Side-chain replacements in a minibinder against an endonuclease subunit

The target is an endonuclease subunit with this sequence: MEINQLKTALMYKIKLNKKRAQALRAQIDSLETRIFNLQKTIIRVSPTPNLAESALKKLKTMRFDAQSLQRRLNSIEHEMDRQGVALLRLREISRGRMTQMTPEEVIVNSLILY

The starting binder has this sequence: MMSLKAQIKVLEYQLRTLVIKLRVAEAELESGSGSSKESRRRIARLKKEILKRAKELVKAIVAAAKEEARQ

Predicted starting complex, target first:
């Protein structure tokens, strides 16, 4: 497998993951804005117990969803970090530096440890 | 015909499954359980299949990158 093909594959995966991370950050930002607004609503309706209880239940669900999205974003960022390290390893191999890993092992480790 | 995006997802899943099997087989060899010769053969087969799938995955990703660049 040619090293330039491996680099192309990794660069494309990083490009895709950057788009996915950007979309997730936008979703997280939108949800955090909604959470902030709901917190303000809870303060305004606190003298009305049935409305406050309903809003607090909704807030708990939205916070759980935000945590889930953040975990997905963290996973994507970790994948991109591994892919960046793989590109550095492939550059070392291209420069003729001896490493313990073949180009094929570098790509497998970057794709599988995900 | 399956799309390149779908082919990539299938190959990624197959590779993850194969690597899990490889790690289990390597752990069994290290613990000394069973036949060492049979364990080494199974590990060699898994490594060969992993490399085959990885080459297919790289080709599919490169093809997807080329297709996107034309748009």
């Amino acid at each position: 497998m040619e090293i330039n093909q491996l680099k192309t594959a990794l660069m494309y995966k990083i490009k895709l993951n950057k788009k996915r991370a950007q979309a997730l950050r936008a979703q997280i930002d939108s949800l955090e804005t909604r959470i902030f607004n709901l917190q303000k609503t809870i303060i305004r309706v606190s003298p009305t117990p049935n409305l406050a209880e309903s809003a607090l239940k909704k807030l708990k669900t939205m916070r759980f969803d935000a945590q889930s999205l953040q975990r997905r974003l963290n996973s994507i960022e970790h994948e991109m970090d591994r892919q960046g390290v793989a590109l550095l390893r492939l550059r070392e191999i291209s420069r003729g530096r001896m490493t313990q890993m073949t180009p094929e092992e570098v790509i497998v480790n970057s794709l599988i440890l995900y | 015909m399956m799309s390149l995006k779908a082919q990539i997802k299938v190959l990624e899943y197959q590779l993850r499954t194969l690597v899990i099997k490889l790690r289990v087989a390597e752990a069994e060899l290290e613990s000394g359980s069973g036949s060492s010769k049979e364990s080494r053969r199974r590990i060699a087969r898994l490594k060969k299949e992993i490399l085959k799938r990885a080459k297919e995955l790289v080709k599919a990703i490169v093809a997807a990158a080329k297709e996107e660049a034309r748009q």

All structures and effects described here come from computation, not from experiment.

Candidate 1. L57K replaces a leucine in the binder's second helix that rests against target L111. The replacement is predicted to be harmful, and the starting design is kept. The lysine only grazes target L111, I112 and Y114, which suggests that a charged side chain suits this hydrophobic loop poorly.

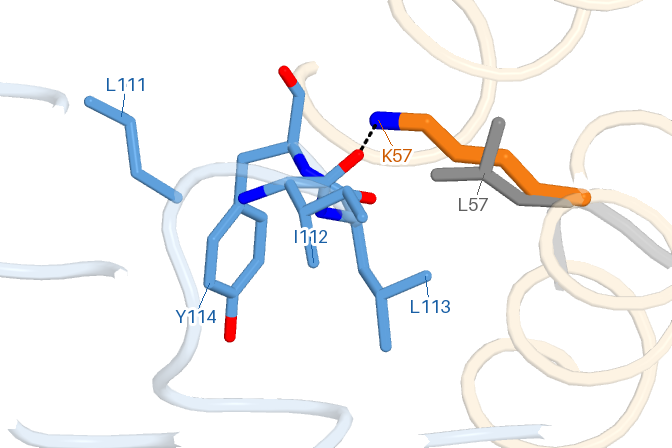
Binder L57K beside target L111, I112, L113 and Y114, with the old side chain in gray, the new one in orange and target residues in blue. Dashes in these pictures mark polar contacts in a single prediction; the discussion ignores those that don't recur across predictions.

Candidate 2. R16G+K55L+E68R alters both helices. In the first, R16 brushes target I112 and Y114. In the second, K55 lies against target M1, while E68 packs against and hydrogen-bonds to target Y12 and forms salt bridges with target K15 and K19. The combination is predicted to be very harmful and is dropped. No reliable binding arrangement emerges. Arginine may be repelled by the two target lysines, and glycine may weaken the first helix, but the effects cannot be separated.

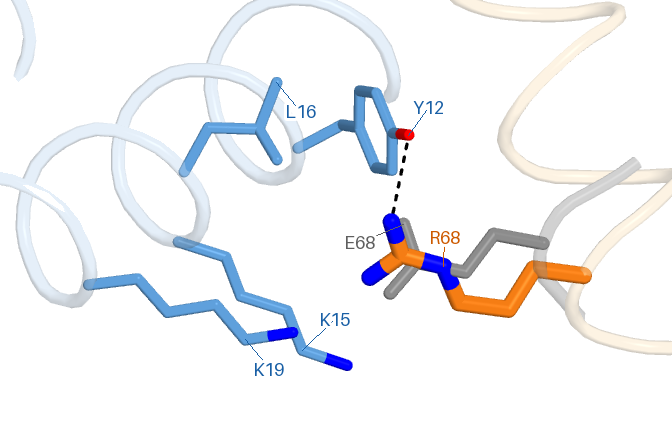
Binder E68R with target Y12, K15, L16 and K19.

Candidate 3. R70K changes a residue near the end of the second helix that has no lasting contact with the target. It is predicted to be harmless but brings no gain, so it is not adopted. The lysine keeps the positive charge and likewise stays clear of the target, which probably explains the neutral result.

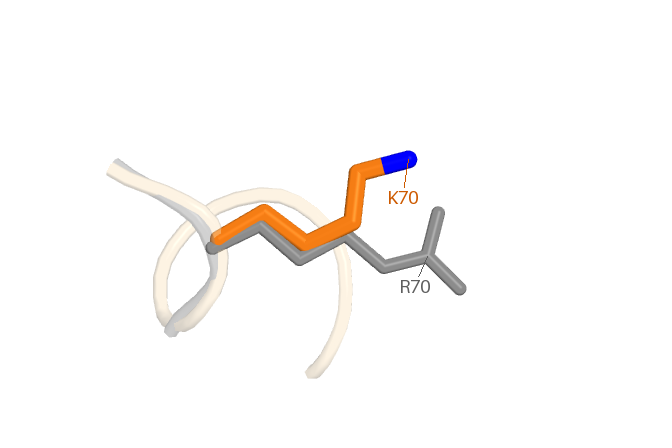
Binder R70K, with no target residue near enough to be drawn.

Candidate 4. K59R exchanges a second-helix lysine that does not consistently touch the target. The prediction is essentially unchanged, and this harmless replacement is left behind. The arginine just reaches target M1, apparently too lightly to matter.

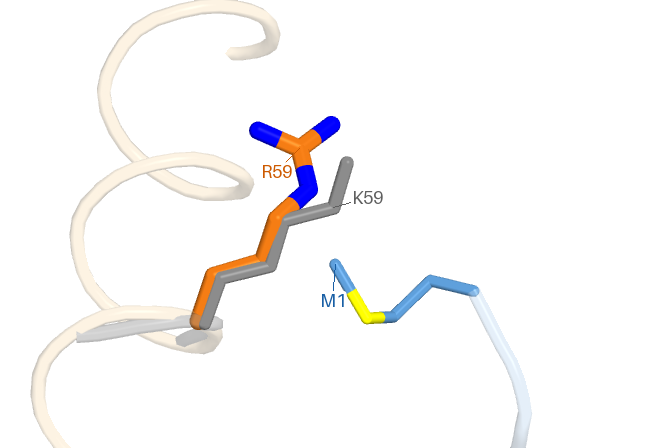
Binder K59R next to target M1.

Candidate 5. E12Y+L57A+E68Q replaces the first-helix glutamate that forms a salt bridge with target K13, the leucine on target L111, and the glutamate that engages target Y12, K15 and K19. Predicted to be very harmful, the set is discarded. The binder can no longer be placed with confidence. A plausible cause is the combined loss of two negative charges facing target lysines and of hydrophobic bulk at binder position 57.

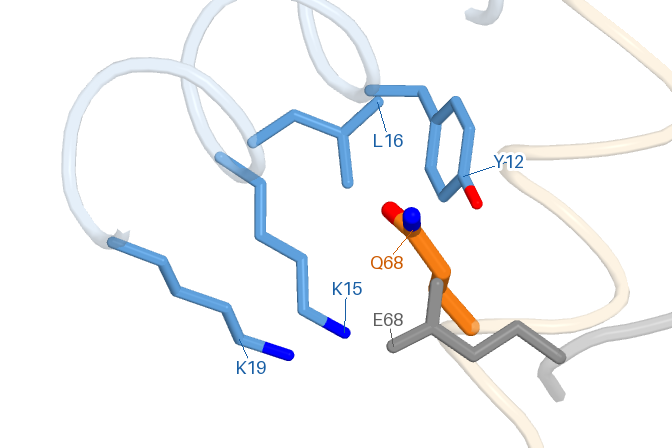
Binder E68Q, laid onto the earlier design's pose, with target Y12, K15, L16 and K19.

Candidate 6. K48R affects a second-helix position with no stable target contact. This replacement is predicted to be harmless, with no real advantage, and the starting design remains the best design so far. Arginine finds no partner either, so the interface presumably feels little difference.

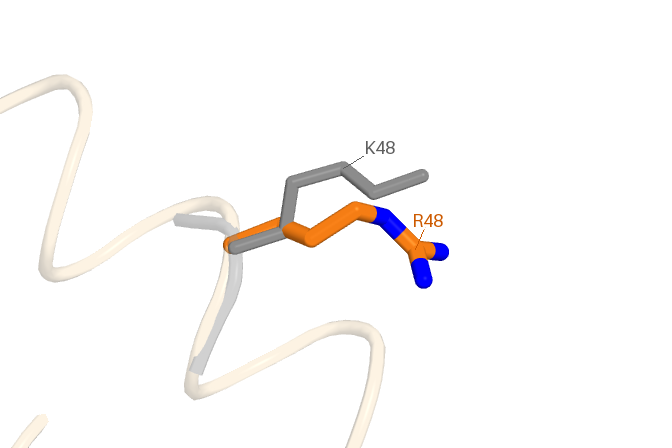
Binder K48R, which has no target residue close enough to show.

Candidate 7. R16D+L51Y+K55I changes the arginine that skims target I112 and Y114, a second-helix leucine lying against target E104, and the lysine on target M1. Together they are predicted to be harmful and are not retained. Binder I55 still meets target M1, but D16 has no steady partner, and Y51 trades the packing on target E104 for a glancing touch on V108. The weaker contacts at binder positions 16 and 51 may account for the loss.

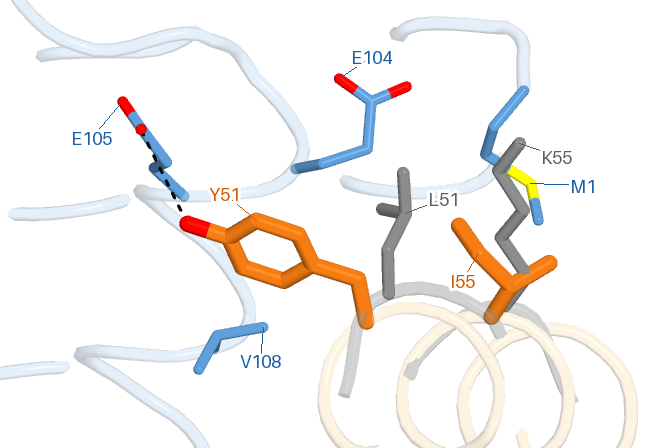
Binder L51Y+K55I with target M1, E104, E105 and V108.

Candidate 8. E12P+L15F+V19Y falls entirely in the first helix, where E12 pairs with target K13, and L15 and V19 both sit against target I112. The predicted effect is very harmful, and the candidate is rejected. With no dependable model of the complex, the cause is uncertain. Proline removes a charge and tends to break helices, and two aromatic rings may crowd the target loop.

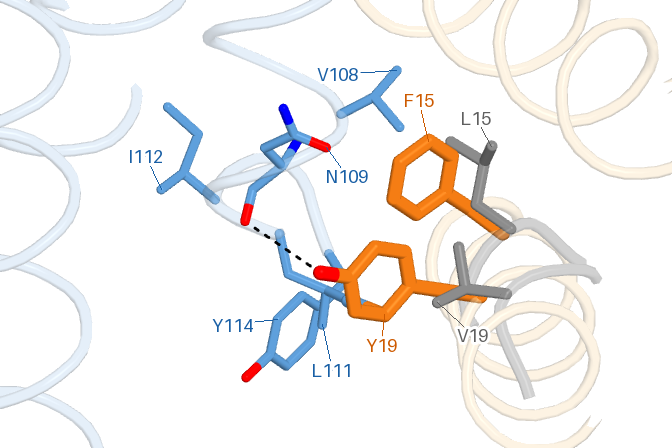
Binder L15F+V19Y with target V108, N109, L111, I112 and Y114.

Candidate 9. E12W+I61K+A64E replaces the partner of target K13 and two second-helix residues: I61, which nestles among target A9, Y12 and K13, and A64, which touches target Y12. This candidate is predicted to be very harmful and is set aside. It yields no trustworthy bound structure. Putting charges on a close-packed helix face is probably costly, although the missing glutamate at binder position 12 could contribute as well.

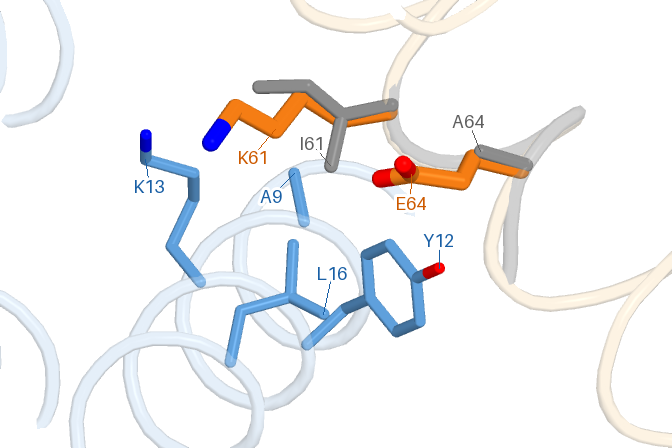
Binder I61K+A64E, superimposed on the earlier design's pose, with target A9, Y12, K13 and L16.

Candidate 10. K55N+L57F+A65T changes second-helix residues that contact target M1, L111 and Y12, respectively. The replacements are predicted to be very harmful as a group, and none is kept. The binder's position becomes uncertain, so contacts offer no explanation. Phenylalanine and threonine may be too bulky for the spaces they inherit.

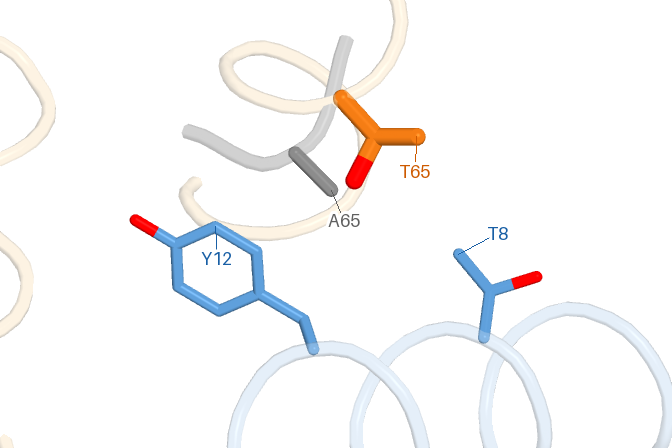
Binder A65T beside target T8 and Y12.

Candidate 11. V19M+L51E+V62Q exchanges the valine on target I112, the leucine on target E104, and a second-helix valine that fits against target Q5, T8 and A9. The prediction is very harmful, so the best design so far stands. No convincing complex forms in the model. The new glutamate could repel target E104, and the longer, polar glutamine could fit badly against the target helix, but neither is tested alone.

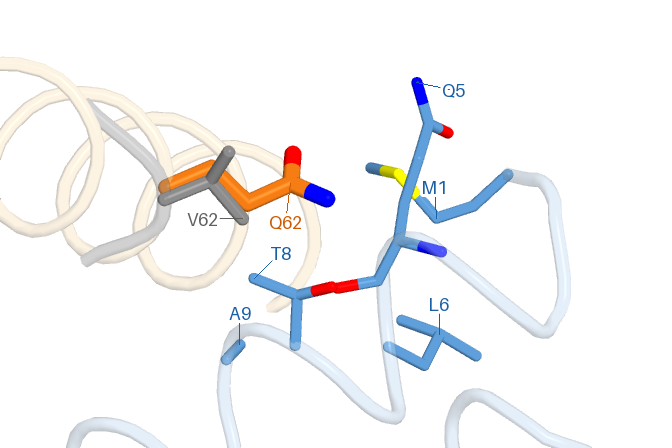
Binder V62Q with target M1, Q5, L6, T8 and A9.

Candidate 12. E12I puts a hydrophobic side chain in place of the glutamate that pairs with target K13. On its own it is predicted to be very harmful, and the glutamate stays. Isoleucine makes no persistent target contact, and closer packing of binder R16 against target I112 does not compensate. This single replacement points to the salt bridge as an important part of the modelled interface.

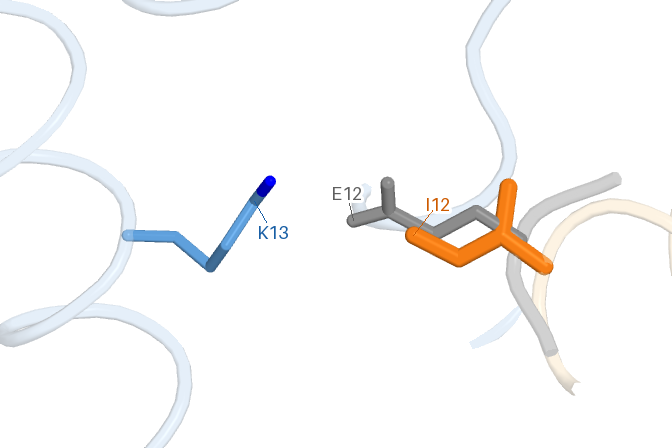
Binder E12I next to target K13.

Candidate 13. E12W+R16Y+I50V changes the same glutamate, the arginine at the edge of target I112 and Y114, and a second-helix isoleucine on target V108. The set is predicted to be harmful and is not carried forward. Binder W12 hydrogen-bonds to the backbone of target L111 and lies against I112 and L113. Binder Y16 settles on target I112 and Y114, and V50 still meets target V108. The added loop contacts may repay only part of the cost of losing the salt bridge.

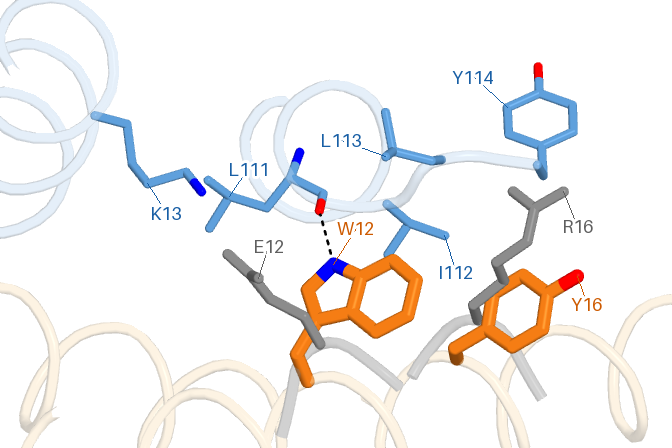
Binder E12W+R16Y with target K13, L111, I112, L113 and Y114.

Candidate 14. L57I+A65M+E68Q replaces the leucine on target L111, the alanine on target Y12, and the glutamate that holds target Y12, K15 and K19. It is predicted to be very harmful and is abandoned. Binder I57 keeps target L111 and M65 reaches target T8 and Y12, but Q68 retains none of the glutamate's contacts. Elsewhere, binder L15 shifts from target I112 to L111, V58 gains target A9, V62 loses target T8, and A64 loses target Y12. Lost charge pairing and displacement by the larger methionine are both plausible causes.

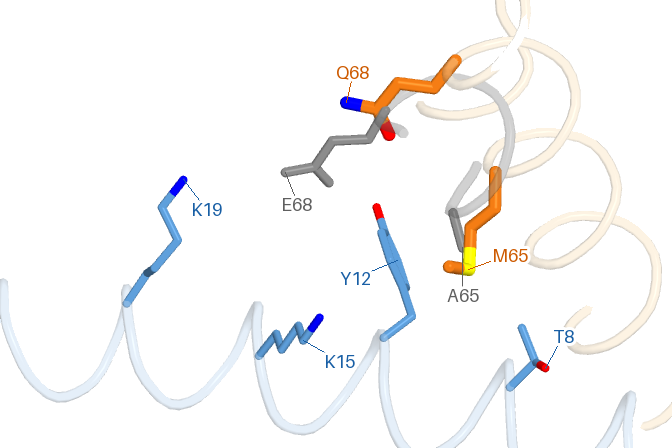
Binder A65M+E68Q with target T8, Y12, K15 and K19.

Candidate 15. I61Q introduces a polar amide where isoleucine sits among target A9, Y12 and K13. The replacement is predicted to be very harmful and is rejected. The binder has no reliable placement, as when lysine occupies this position in candidate 9. The likely inference is that this site needs a nonpolar side chain.

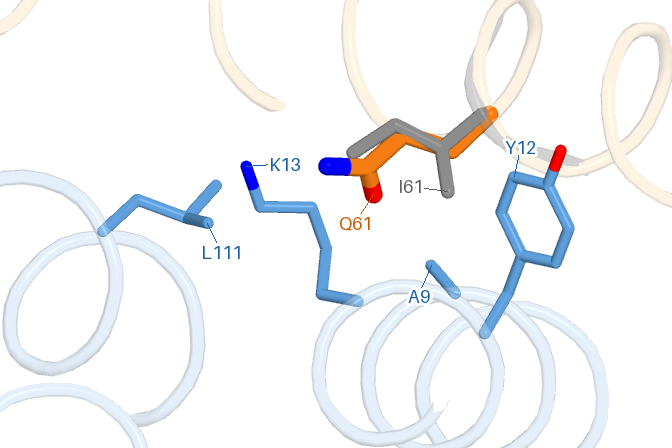
Binder I61Q, overlaid on the earlier design's pose, with target A9, Y12, K13 and L111.

Candidate 16. I20F+I61L+R70A changes that same isoleucine on target A9, Y12 and K13, along with I20 in the first helix and R70 in the second, neither of which steadily touches the target. The combination is predicted to be very helpful and becomes the best design so far. Binder L61 keeps the same neighbors, while F20 and A70 make no lasting contact. Binder E12 now packs against target K13 and adds a salt bridge to target R20, and V58 moves from target Q5 to A9. Binder I50 loses target V108, and E68 loses its bridge to target K19. Leucine's different branching may seat the helices better, but no single replacement can be given the credit.

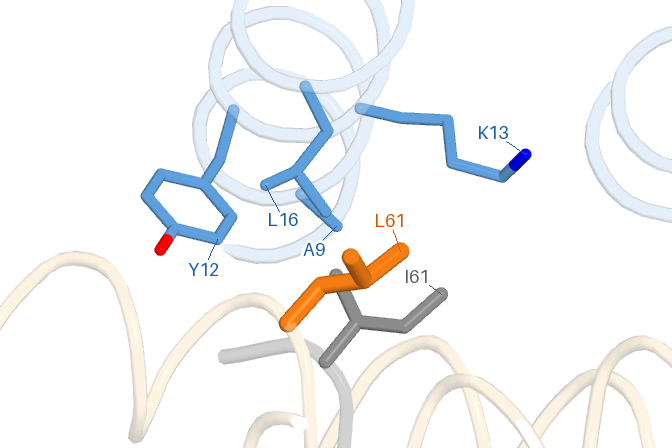
Binder I61L with target A9, Y12, K13 and L16.

Candidate 17. V19K, made on candidate 16, replaces the first-helix valine that rests on target I112. It is predicted to be helpful and is kept. The lysine hydrogen-bonds to the backbone of target V108 and I112. Binder E12 and R16 also gain packing against target I112, and F20 against target Y114. Lysine probably suits this position because its long, flexible chain can carry an amino group to exposed backbone carbonyls where the target helix gives way to a loop.

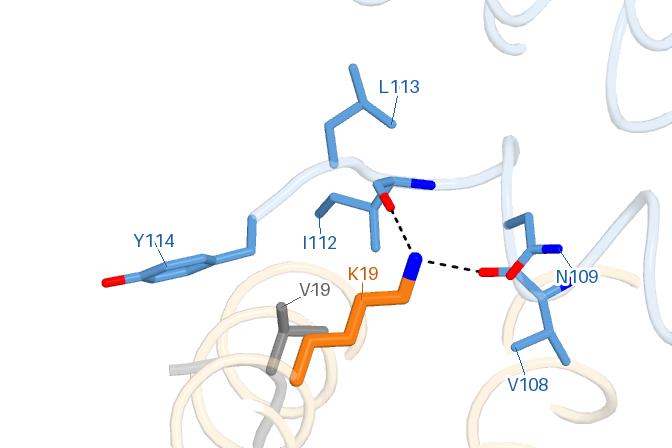
Binder V19K with target V108, N109, I112, L113 and Y114.

The best design overall is candidate 17, which carries V19K+I20F+I61L+R70A and is predicted to be far better than the start. Its sequence is: MMSLKAQIKVLEYQLRTLKFKLRVAEAELESGSGSSKESRRRIARLKKEILKRAKELVKALVAAAKEEAAQ

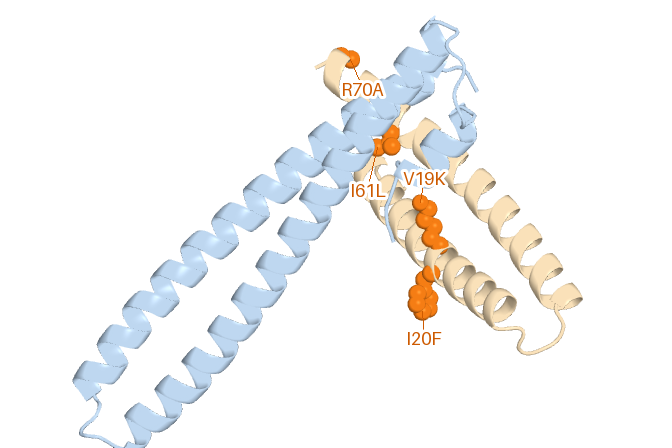
The whole final complex, with the target in pale blue, the binder in pale orange and the side chains that differ from the start as orange spheres.

The predictions favor a nonpolar binder face flanked by acidic residues. In the confidently modelled final complex, binder E12 pairs with target K13 and R20, while binder E68 hydrogen-bonds to target Y12 and again bridges both K15 and K19. Binder V58, L61 and V62 supply aliphatic packing around target A9, and the small A64 and A65 lie against target Y12. Binder K55 and K59 border target M1.

Toward the target's C-terminus, the favored design places hydrophobic L15, I50, L51 and L57 against target I112, V108, E104 and L111, respectively. Binder R16, F20 and R23 gather around target Y114, and a lysine at binder position 19 donates hydrogen bonds to the target backbone.

The clearest things to avoid, each predicted from a single replacement, are a polar side chain at binder position 61, a positive charge at 57, and a hydrophobic residue in place of E12. Combined replacements also argue, less directly, against removing the acid at 68, enlarging A64 or A65, or making L51 or V62 polar. Exchanging lysine and arginine at 48, 59 or 70 is predicted to make little difference.